# Antibody design against a Geodermatophilaceae DUF1876 domain-containing protein

Target sequence: MDATKNWTVTIEISEHDGHTRAVAKLHTGKNDEIAGLGFARLNPVDKDVPDIGDEIAAARALSDLSRRLLGTATDDIEQNSGAPAHLVM

Starting antibody Fv, numbered sequentially along each chain: VH: QVQLQQWGAGLLKPSETLSLTCAVYGGSVSDDVYSWIRQPPGKGLEWIGEILLASFTYYNPSLKSRVTISVDTSKNQFSLKLSSVTAADTAVYYCARLRYGDDVEGYANWGQGTLVTVSS VL: DVVMTQSPLSLPVTPGEPASISCRSSQSLLSSSGNNFLDWYLQKPGQSPQLLIYLASNRFSGVPDRFSGSGSGTDFTLKISRVEAEDVGVYYCMQDLLGRGTFGQGTKVEIK

A model of the two together, with the target as the first chain:
């Protein structure tokens, strides 16, 4: 089967202003790039458990990326058809 | 505390290019989402577009063919260009910062606004 | 495009009275994460807009507790429990479900 396309999402996680920040970037091999952001606040009374903040921030970044990707698809459908499109999350 | 200050030419002729700049203080243009929003006199607000992390742009489809948002990271500024203006582009233009967080998601910081008038 | 429709467009009030503003979207603003991507803004005369409510029901920092937001899906409400003179201005709802915001037409709140 030669019809498979592969897209890659990379997630970069860092500290930013007292929060864990994740940046999810979509790589399709085309020129246009789409990214999403997610943040998680560290609770100062919990033990420093970085994996929880990383997981929350990454999940939020992936959700944000998904929203923006669906918005791009909506725009592409409207441009191609000349009519409004309503894609459901 | 993030503050936004904006400037640019306020009077244009039809077919000219609108150009506005917004300086970011107390934050980094490379770390957040920065947007342009406009308001025709006596009317409501219209989102123009945004730039995320100084790299990723997303535009209102009705304006996309005429709009460019760009960043100068060395000056911590972002800019709006809107080409081929008409009287319909007369508005107060705002820059704004979309604040992300685990307990906030909205335009928490706005520039002071710049009236741009396109003469007939 | 997601169309946002506000009512009323003009709302004269007496100080101390409650006020209620409705916002309806042409499609659901409820995401798979359970969040409604709906904000409320106030633009006081001669000022830039200011954030009041985000994600339908959360008050932004510094916003008095007389302001509250409610609703889900396509129908949303901003309530002011006791209007004060400083609350005059134009109120806007805004959706940002797919990363391209659209605003309602605005509701002008003014003192009778």
């Amino acid at each position: 089967m030669d019809a498979t396309k592969n897209w890659t999402v990379t997630i970069e996680i860092s500290e930013h202003d007292g929060h864990t920040r994740a940046v999810a970037k979509l790589h399709t091999g085309k020129n246009d790039e789409i990214a999403g952001l997610g943040f998680a606040r560290l609770n100062p009374v919990d033990k420093d458990v970085p994996d929880i903040g990383d997981e929350i921030a990454a999940a939020r970044a992936l959700s944000d990326l998904s929203r923006r990707l669906l918005g791009t698809a909506t725009d592409d459908i409207e441009q191609n058809s000349g009519a409004p499109a309503h894609l459901v999350m | 505390q993030v503050q936004l200050q904006q400037w640019g030419a306020g009077l244009l002729k039809p077919s000219e290019t609108l150009s506005l700049t917004c300086a970011v203080y107390g934050g980094s243009v490379s770390d957040d989402v920065y947007s342009w929003i406009r308001q025709p006199p006596g009317k409501g607000l219209e989102w123009i577009g945004e730039i995320l992390l100084a790299s990723f742009t997303y535009y209102n489809p009705s304006l996309k063919s005429r709009v460019t948002i760009s960043v100068d990271t060395s000056k911590n500024q972002f800019s709006l260009k809107l080409s081929s203006v008409t009287a319909a582009d007369t508005a107060v233009y705002y820059c704004a910062r979309l604040r992300y967080g685990d307990d906030v998601e909205g335009y928490a910081n706005w520039g002071q606004g710049t009236l741009v008038t396109v003469s007939s | 495009d997601v169309v946002m429709t506000q009512s009323p467009l003009s709302l004269p009030v007496t100080p101390g009275e409650p006020a209620s503003i409705s916002c309806r979207s042409s499609q659901s603003l409820l995401s798979s994460s359970g969040n409604n991507f709906l904000d409320w803004y106030l633009q006081k005369p001669g000022q830039s807009p200011q954030l009041l409510i985000y994600l339908a029901s959360n008050r932004f920092s510094g916003v008095p507790d007389r302001f509250s937001g409610s609703g889900s899906g396509t129908d949303f409400t901003l309530k002011i429990s006791r209007v004060e003179a400083e609350d005059v201005g134009v109120y806007y709802c805004m959706q940002d479900l797919l990363g391209r915001g659209t605003f309602g037409q605005g509701t002008k709140v003014e003192i009778k």

All structures and binding outcomes here are computational predictions, and none has been measured.

## The target's strands and the surrounding loops

The first trial combined heavy F56W in CDR-H2 with light Q27G in CDR-L1. The phenylalanine lay against target K25, E33, I34 and A35, and the glutamine hydrogen-bonded to target H86. The pair scored level with the starting design, which remained the baseline. Tryptophan kept most of the packing while the H86 bond vanished, suggesting room for a larger ring and little dependence on that bond.

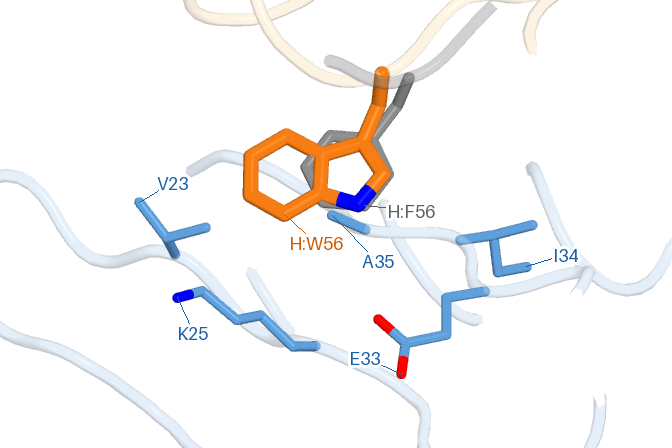
Heavy F56W beside target K25, E33, I34 and A35, with the old side chain gray, the new one orange and target residues blue. Dashes in these pictures mark polar contacts in a single prediction; the description keeps to bonds found in a majority of the models.

Light S32G trimmed a CDR-L1 serine that had no consistent target contact. Predicted binding was unchanged. Glycine only grazed target M89, so little seemed to be at stake.

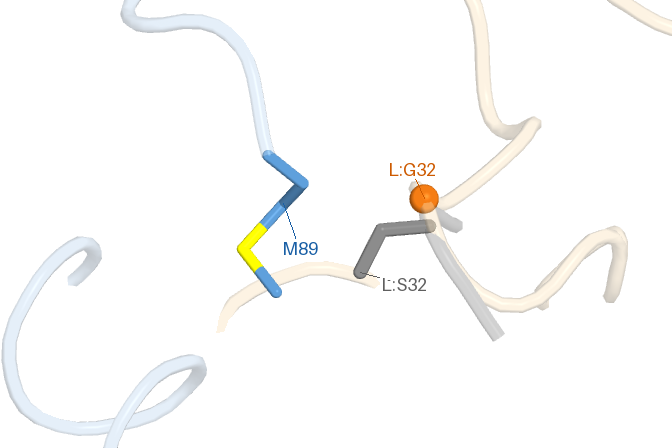
Light S32G near target M89.

Heavy D31G and F56L came next, replacing the phenylalanine and a CDR-H1 aspartate that touched target H16 and formed a salt bridge with R21. This variant underperformed in silico. Glycine retained only a backbone hydrogen bond to target R21, and leucine reached E33 and A35 but not K25 or I34. Either loss could have contributed.

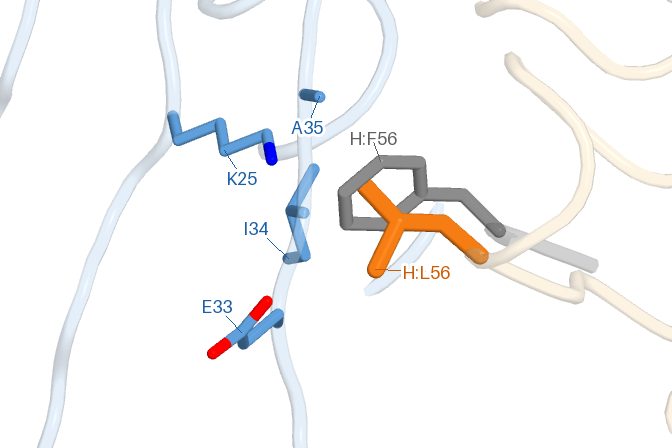
Heavy F56L with target K25, E33, I34 and A35.

Heavy F56R alone put a positive charge where the ring had covered that patch. It was expected to be a much weaker binder, and the complex could not be modelled reliably. A flexible, charged side chain was probably a poor substitute for a flat ring, especially beside target K25.

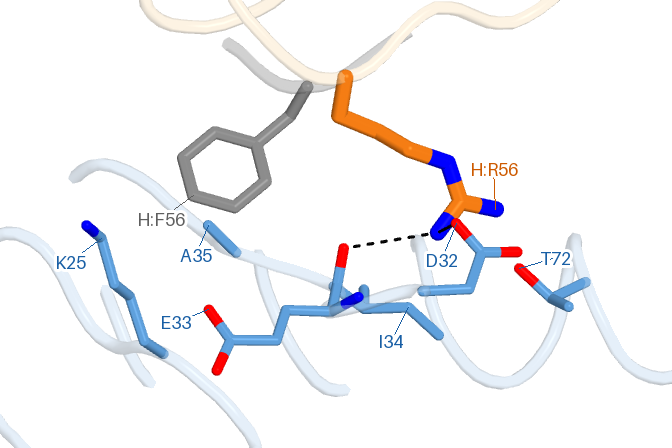
Heavy F56R among target K25, E33, I34 and A35.

In CDR-H3, heavy G101T added a side chain where glycine had brushed target F39. The swap was predicted to be harmless but was not kept. Threonine settled against target F39 while heavy D102 lost its hydrogen bond to the target R41 backbone, perhaps an even trade.

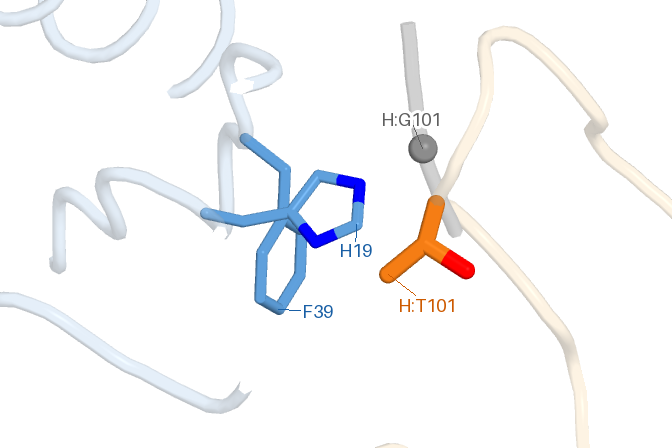
Heavy G101T near target H19 and F39.

Heavy F56G removed the side chain resting on target K25 and E33 through A35. It scored far below the baseline and yielded no dependable binding pose. Since glycine added no charge, this pointed to the ring's packing as important in itself, although extra loop flexibility may also have mattered.

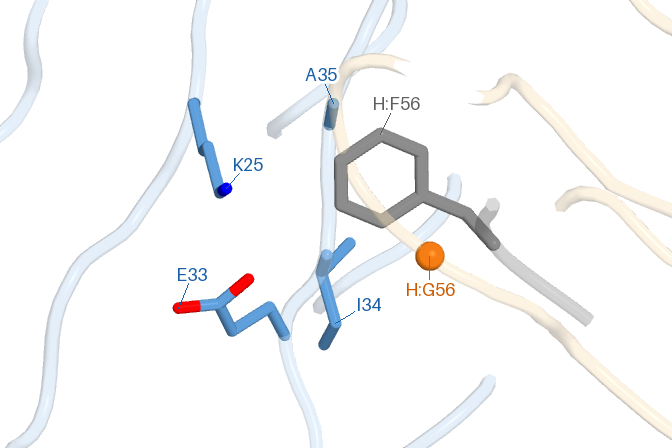
Heavy F56G opposite target K25, E33, I34 and A35.

## Where strand meets helix

Heavy Y100Q was paired with light G99S. The CDR-H3 tyrosine nestled against target L37, F39 and D64 and hydrogen-bonded to D64 and R68, while the CDR-L3 glycine skimmed target R67 and R68. Together the swaps made no appreciable difference in silico and were set aside. Glutamine kept only the target F39 contact, and serine leaned on R68. Serine may have compensated, but it was never tested alone.

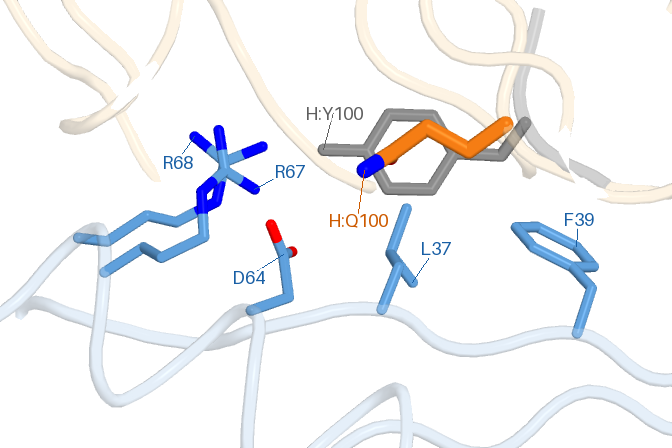
Heavy Y100Q with target L37, F39, D64 and R68.

Heavy D102E lengthened an aspartate that touched target R41 and hydrogen-bonded to its backbone. The variant tied with the baseline. Glutamate lay against target R60 instead, so an acid apparently had alternative partners in this arginine-rich area.

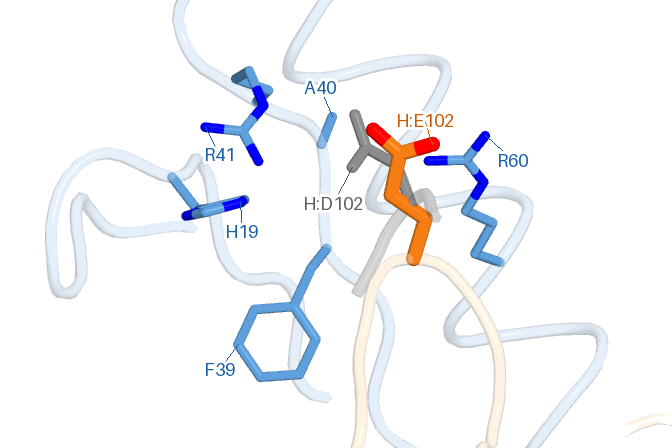
Heavy D102E with target F39, R41 and R60.

Heavy Y100F removed the tyrosine hydroxyl, the group suited to bonding with target D64 and R68. It was predicted to be harmful. The ring still met target L37 and F39, but those hydrogen bonds disappeared, as did the one from heavy D102 to R41. Ring packing alone seemed insufficient here.

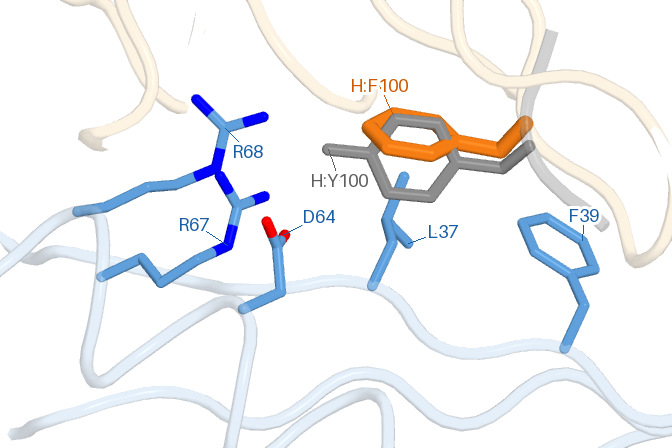
Heavy Y100F with target L37, F39, D64 and R68.

## CDR-H2 and the target's helix

Heavy Y58R replaced a tyrosine in only glancing contact with target R68. It outperformed the starting design in silico and became the baseline. Arginine lay along target G71, hydrogen-bonded to its backbone and formed a salt bridge with D75. Its reach and charge probably suited this exposed, acidic stretch of helix, outweighing a lost backbone bond between light D96 and target R67.

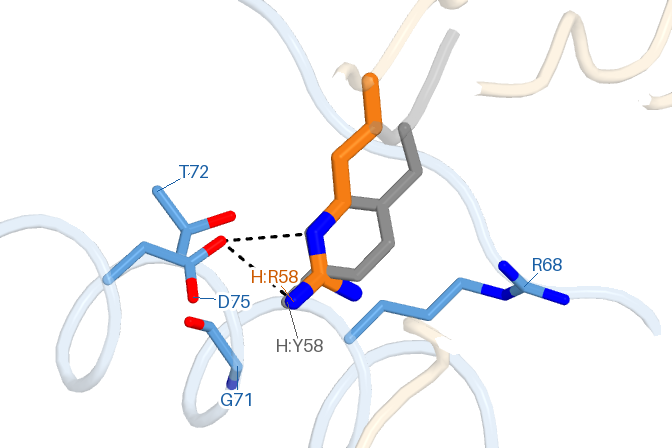
Heavy Y58R with target R68, G71, T72 and D75.

On that baseline, heavy L52D and F56D replaced a leucine touching target A35 and R68 and the ring covering K25 and E33 through A35. Predicted binding fell sharply, and no trustworthy pose emerged. Short acids probably could not supply the nonpolar packing, and target E33 may have repelled them. Earlier swaps at heavy F56 had been as damaging alone, so the leucine's share remained unknown.

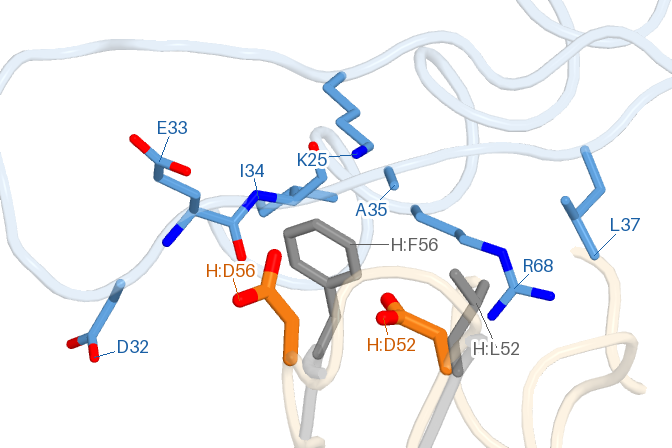
Heavy L52D and F56D laid onto the earlier design's pose, near target K25, E33, A35, L37 and R68.

## The CDR-H3 and CDR-L1 region

Heavy R99I was tried with light F37L. The CDR-H3 arginine had no stable target contact, and the CDR-L1 phenylalanine rested on target R67. The variant was expected to be a stronger binder, and both swaps were carried forward into the baseline.

Isoleucine made no stable contact either, and leucine only brushed target R67. Elsewhere, heavy D102 shifted its packing from target R41 to R60, light S32 met target M89, and a backbone bond to target R67 passed from light L97 to light D96. The loops may have resettled, or shedding a positive charge may have helped against the target's arginines. Neither swap could be credited separately.

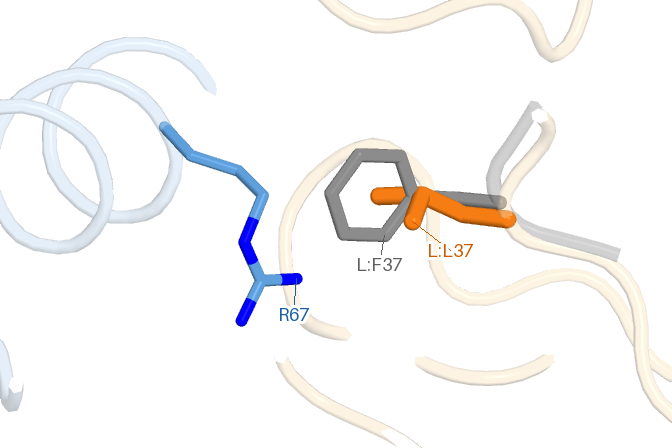
Light F37L beside target R67.

## CDR-H1 and the strand–helix junction

Heavy D31H replaced the aspartate that touched target H16 and paired with R21. It scored about the same as the baseline and was not adopted. Histidine made only a backbone hydrogen bond to target R21, while light R100 gained a salt bridge to target E78. The R21 salt bridge thus appeared dispensable.

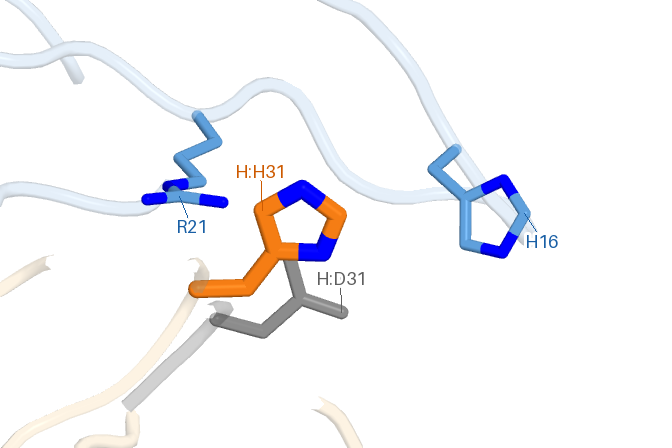
Heavy D31H with target H16 and R21.

Heavy Y100Q returned, now alone, replacing the tyrosine that spanned target L37, F39, D64 and R68. It underperformed by a wide margin in silico. Glutamine preserved the hydrogen bonds to target D64 and R68 but lost the packing, and contacts with R60 and M89 lapsed elsewhere. Polar bonds alone seemed insufficient too. The earlier neutral result involved both light G99S and a different baseline, and either could explain the contrast.

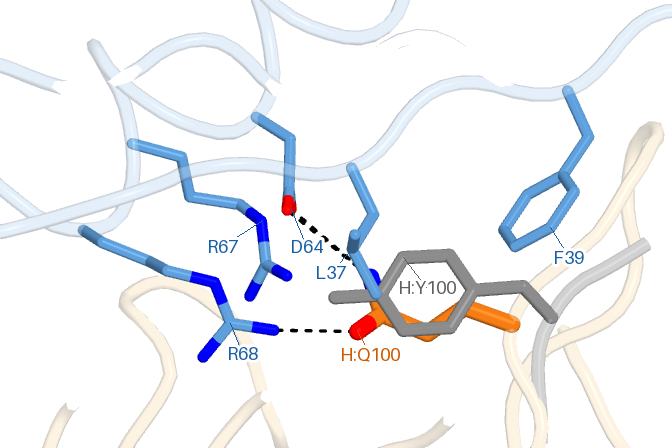
Heavy Y100Q with target L37, F39, D64, R67 and R68.

Heavy Y100T put a short, branched side chain in place of the same tyrosine. The predicted harm was large. Threonine touched only target L37, and a new salt bridge from heavy E105 to target R67 did not compensate. Despite its hydroxyl, threonine was probably too short to link strand and helix.

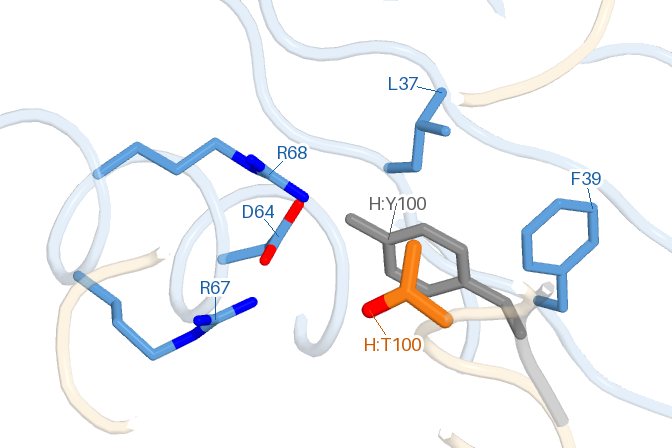
Heavy Y100T with target L37, F39, D64 and R68.

Heavy V33I enlarged a CDR-H1 valine at the edge of contact with target L37 and R68. It scored below the baseline. Isoleucine made fuller contact with target L37, so the contacts did not explain the decline.

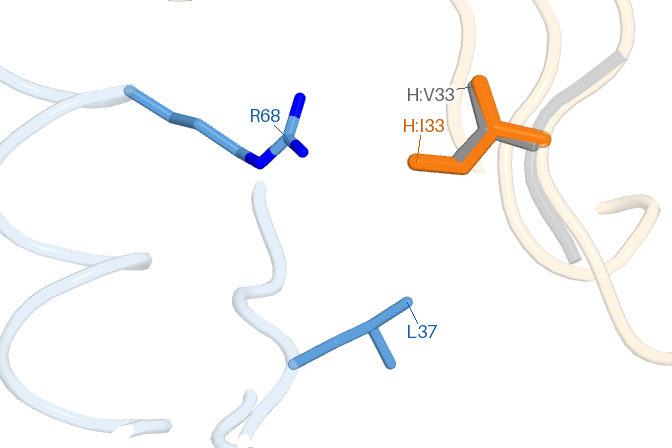
Heavy V33I near target L37 and R68.

## The helix surface around target R67 and G71

Heavy V104G and light L98A shortened a CDR-H3 valine lying on target R67 and a CDR-L3 leucine covering target L70 and G71. The result was expected to be a far weaker binder. Glycine lost contact, and alanine merely skimmed the helix. Heavy D103 gained bonds to target H19 and R41, but heavy D102 lost its R41 salt bridge and R60 packing. Reduced nonpolar coverage was a likely cause, though the swaps were not separated.

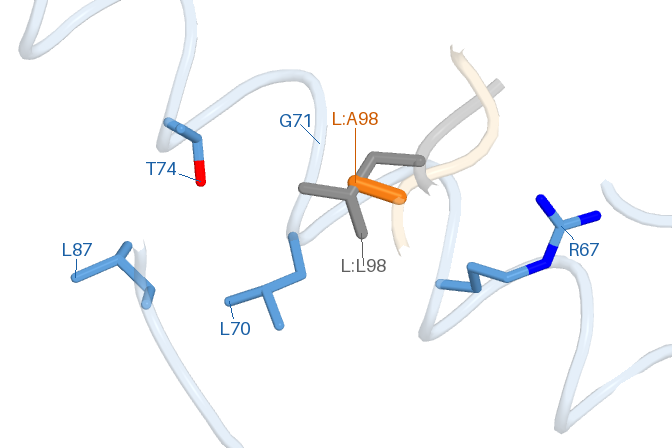
Light L98A with target R67, L70 and G71.

## The overall interface

The best design carried heavy Y58R, heavy R99I and light F37L. It scored far above the starting design, with a confidently predicted interface.

Final sequence: VH: QVQLQQWGAGLLKPSETLSLTCAVYGGSVSDDVYSWIRQPPGKGLEWIGEILLASFTRYNPSLKSRVTISVDTSKNQFSLKLSSVTAADTAVYYCARLIYGDDVEGYANWGQGTLVTVSS VL: DVVMTQSPLSLPVTPGEPASISCRSSQSLLSSSGNNLLDWYLQKPGQSPQLLIYLASNRFSGVPDRFSGSGSGTDFTLKISRVEAEDVGVYYCMQDLLGRGTFGQGTKVEIK

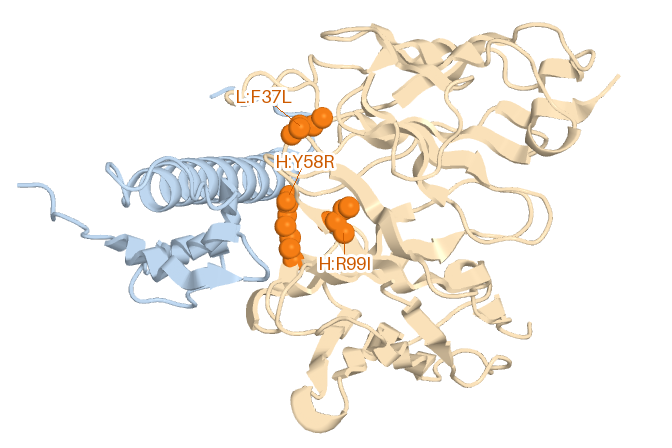
The final complex, with the target pale blue, the binder pale orange and side chains that differ from the start as orange spheres.

The predictions favored an aromatic ring at heavy 56 over target K25, I34 and A35, and tyrosine at heavy 100, combining packing against target L37 and F39 with hydrogen bonds to D64 and R68. On the helix, they favored arginine at heavy 58, reaching target G71 and D75. Nonpolar bulk at heavy 104 and light 98, and the pairing of heavy I99 with light L37, had support only from combined swaps.

Heavy E50 and light R100 formed salt bridges with target R68 and D75, respectively, but were never varied. Heavy 31, 101 and 102 and light 27 and 32 tolerated some change. The predictions argued against glycine or charged residues at heavy 56, enlarging heavy V33 to isoleucine, and giving up either the ring or the hydroxyl of heavy Y100.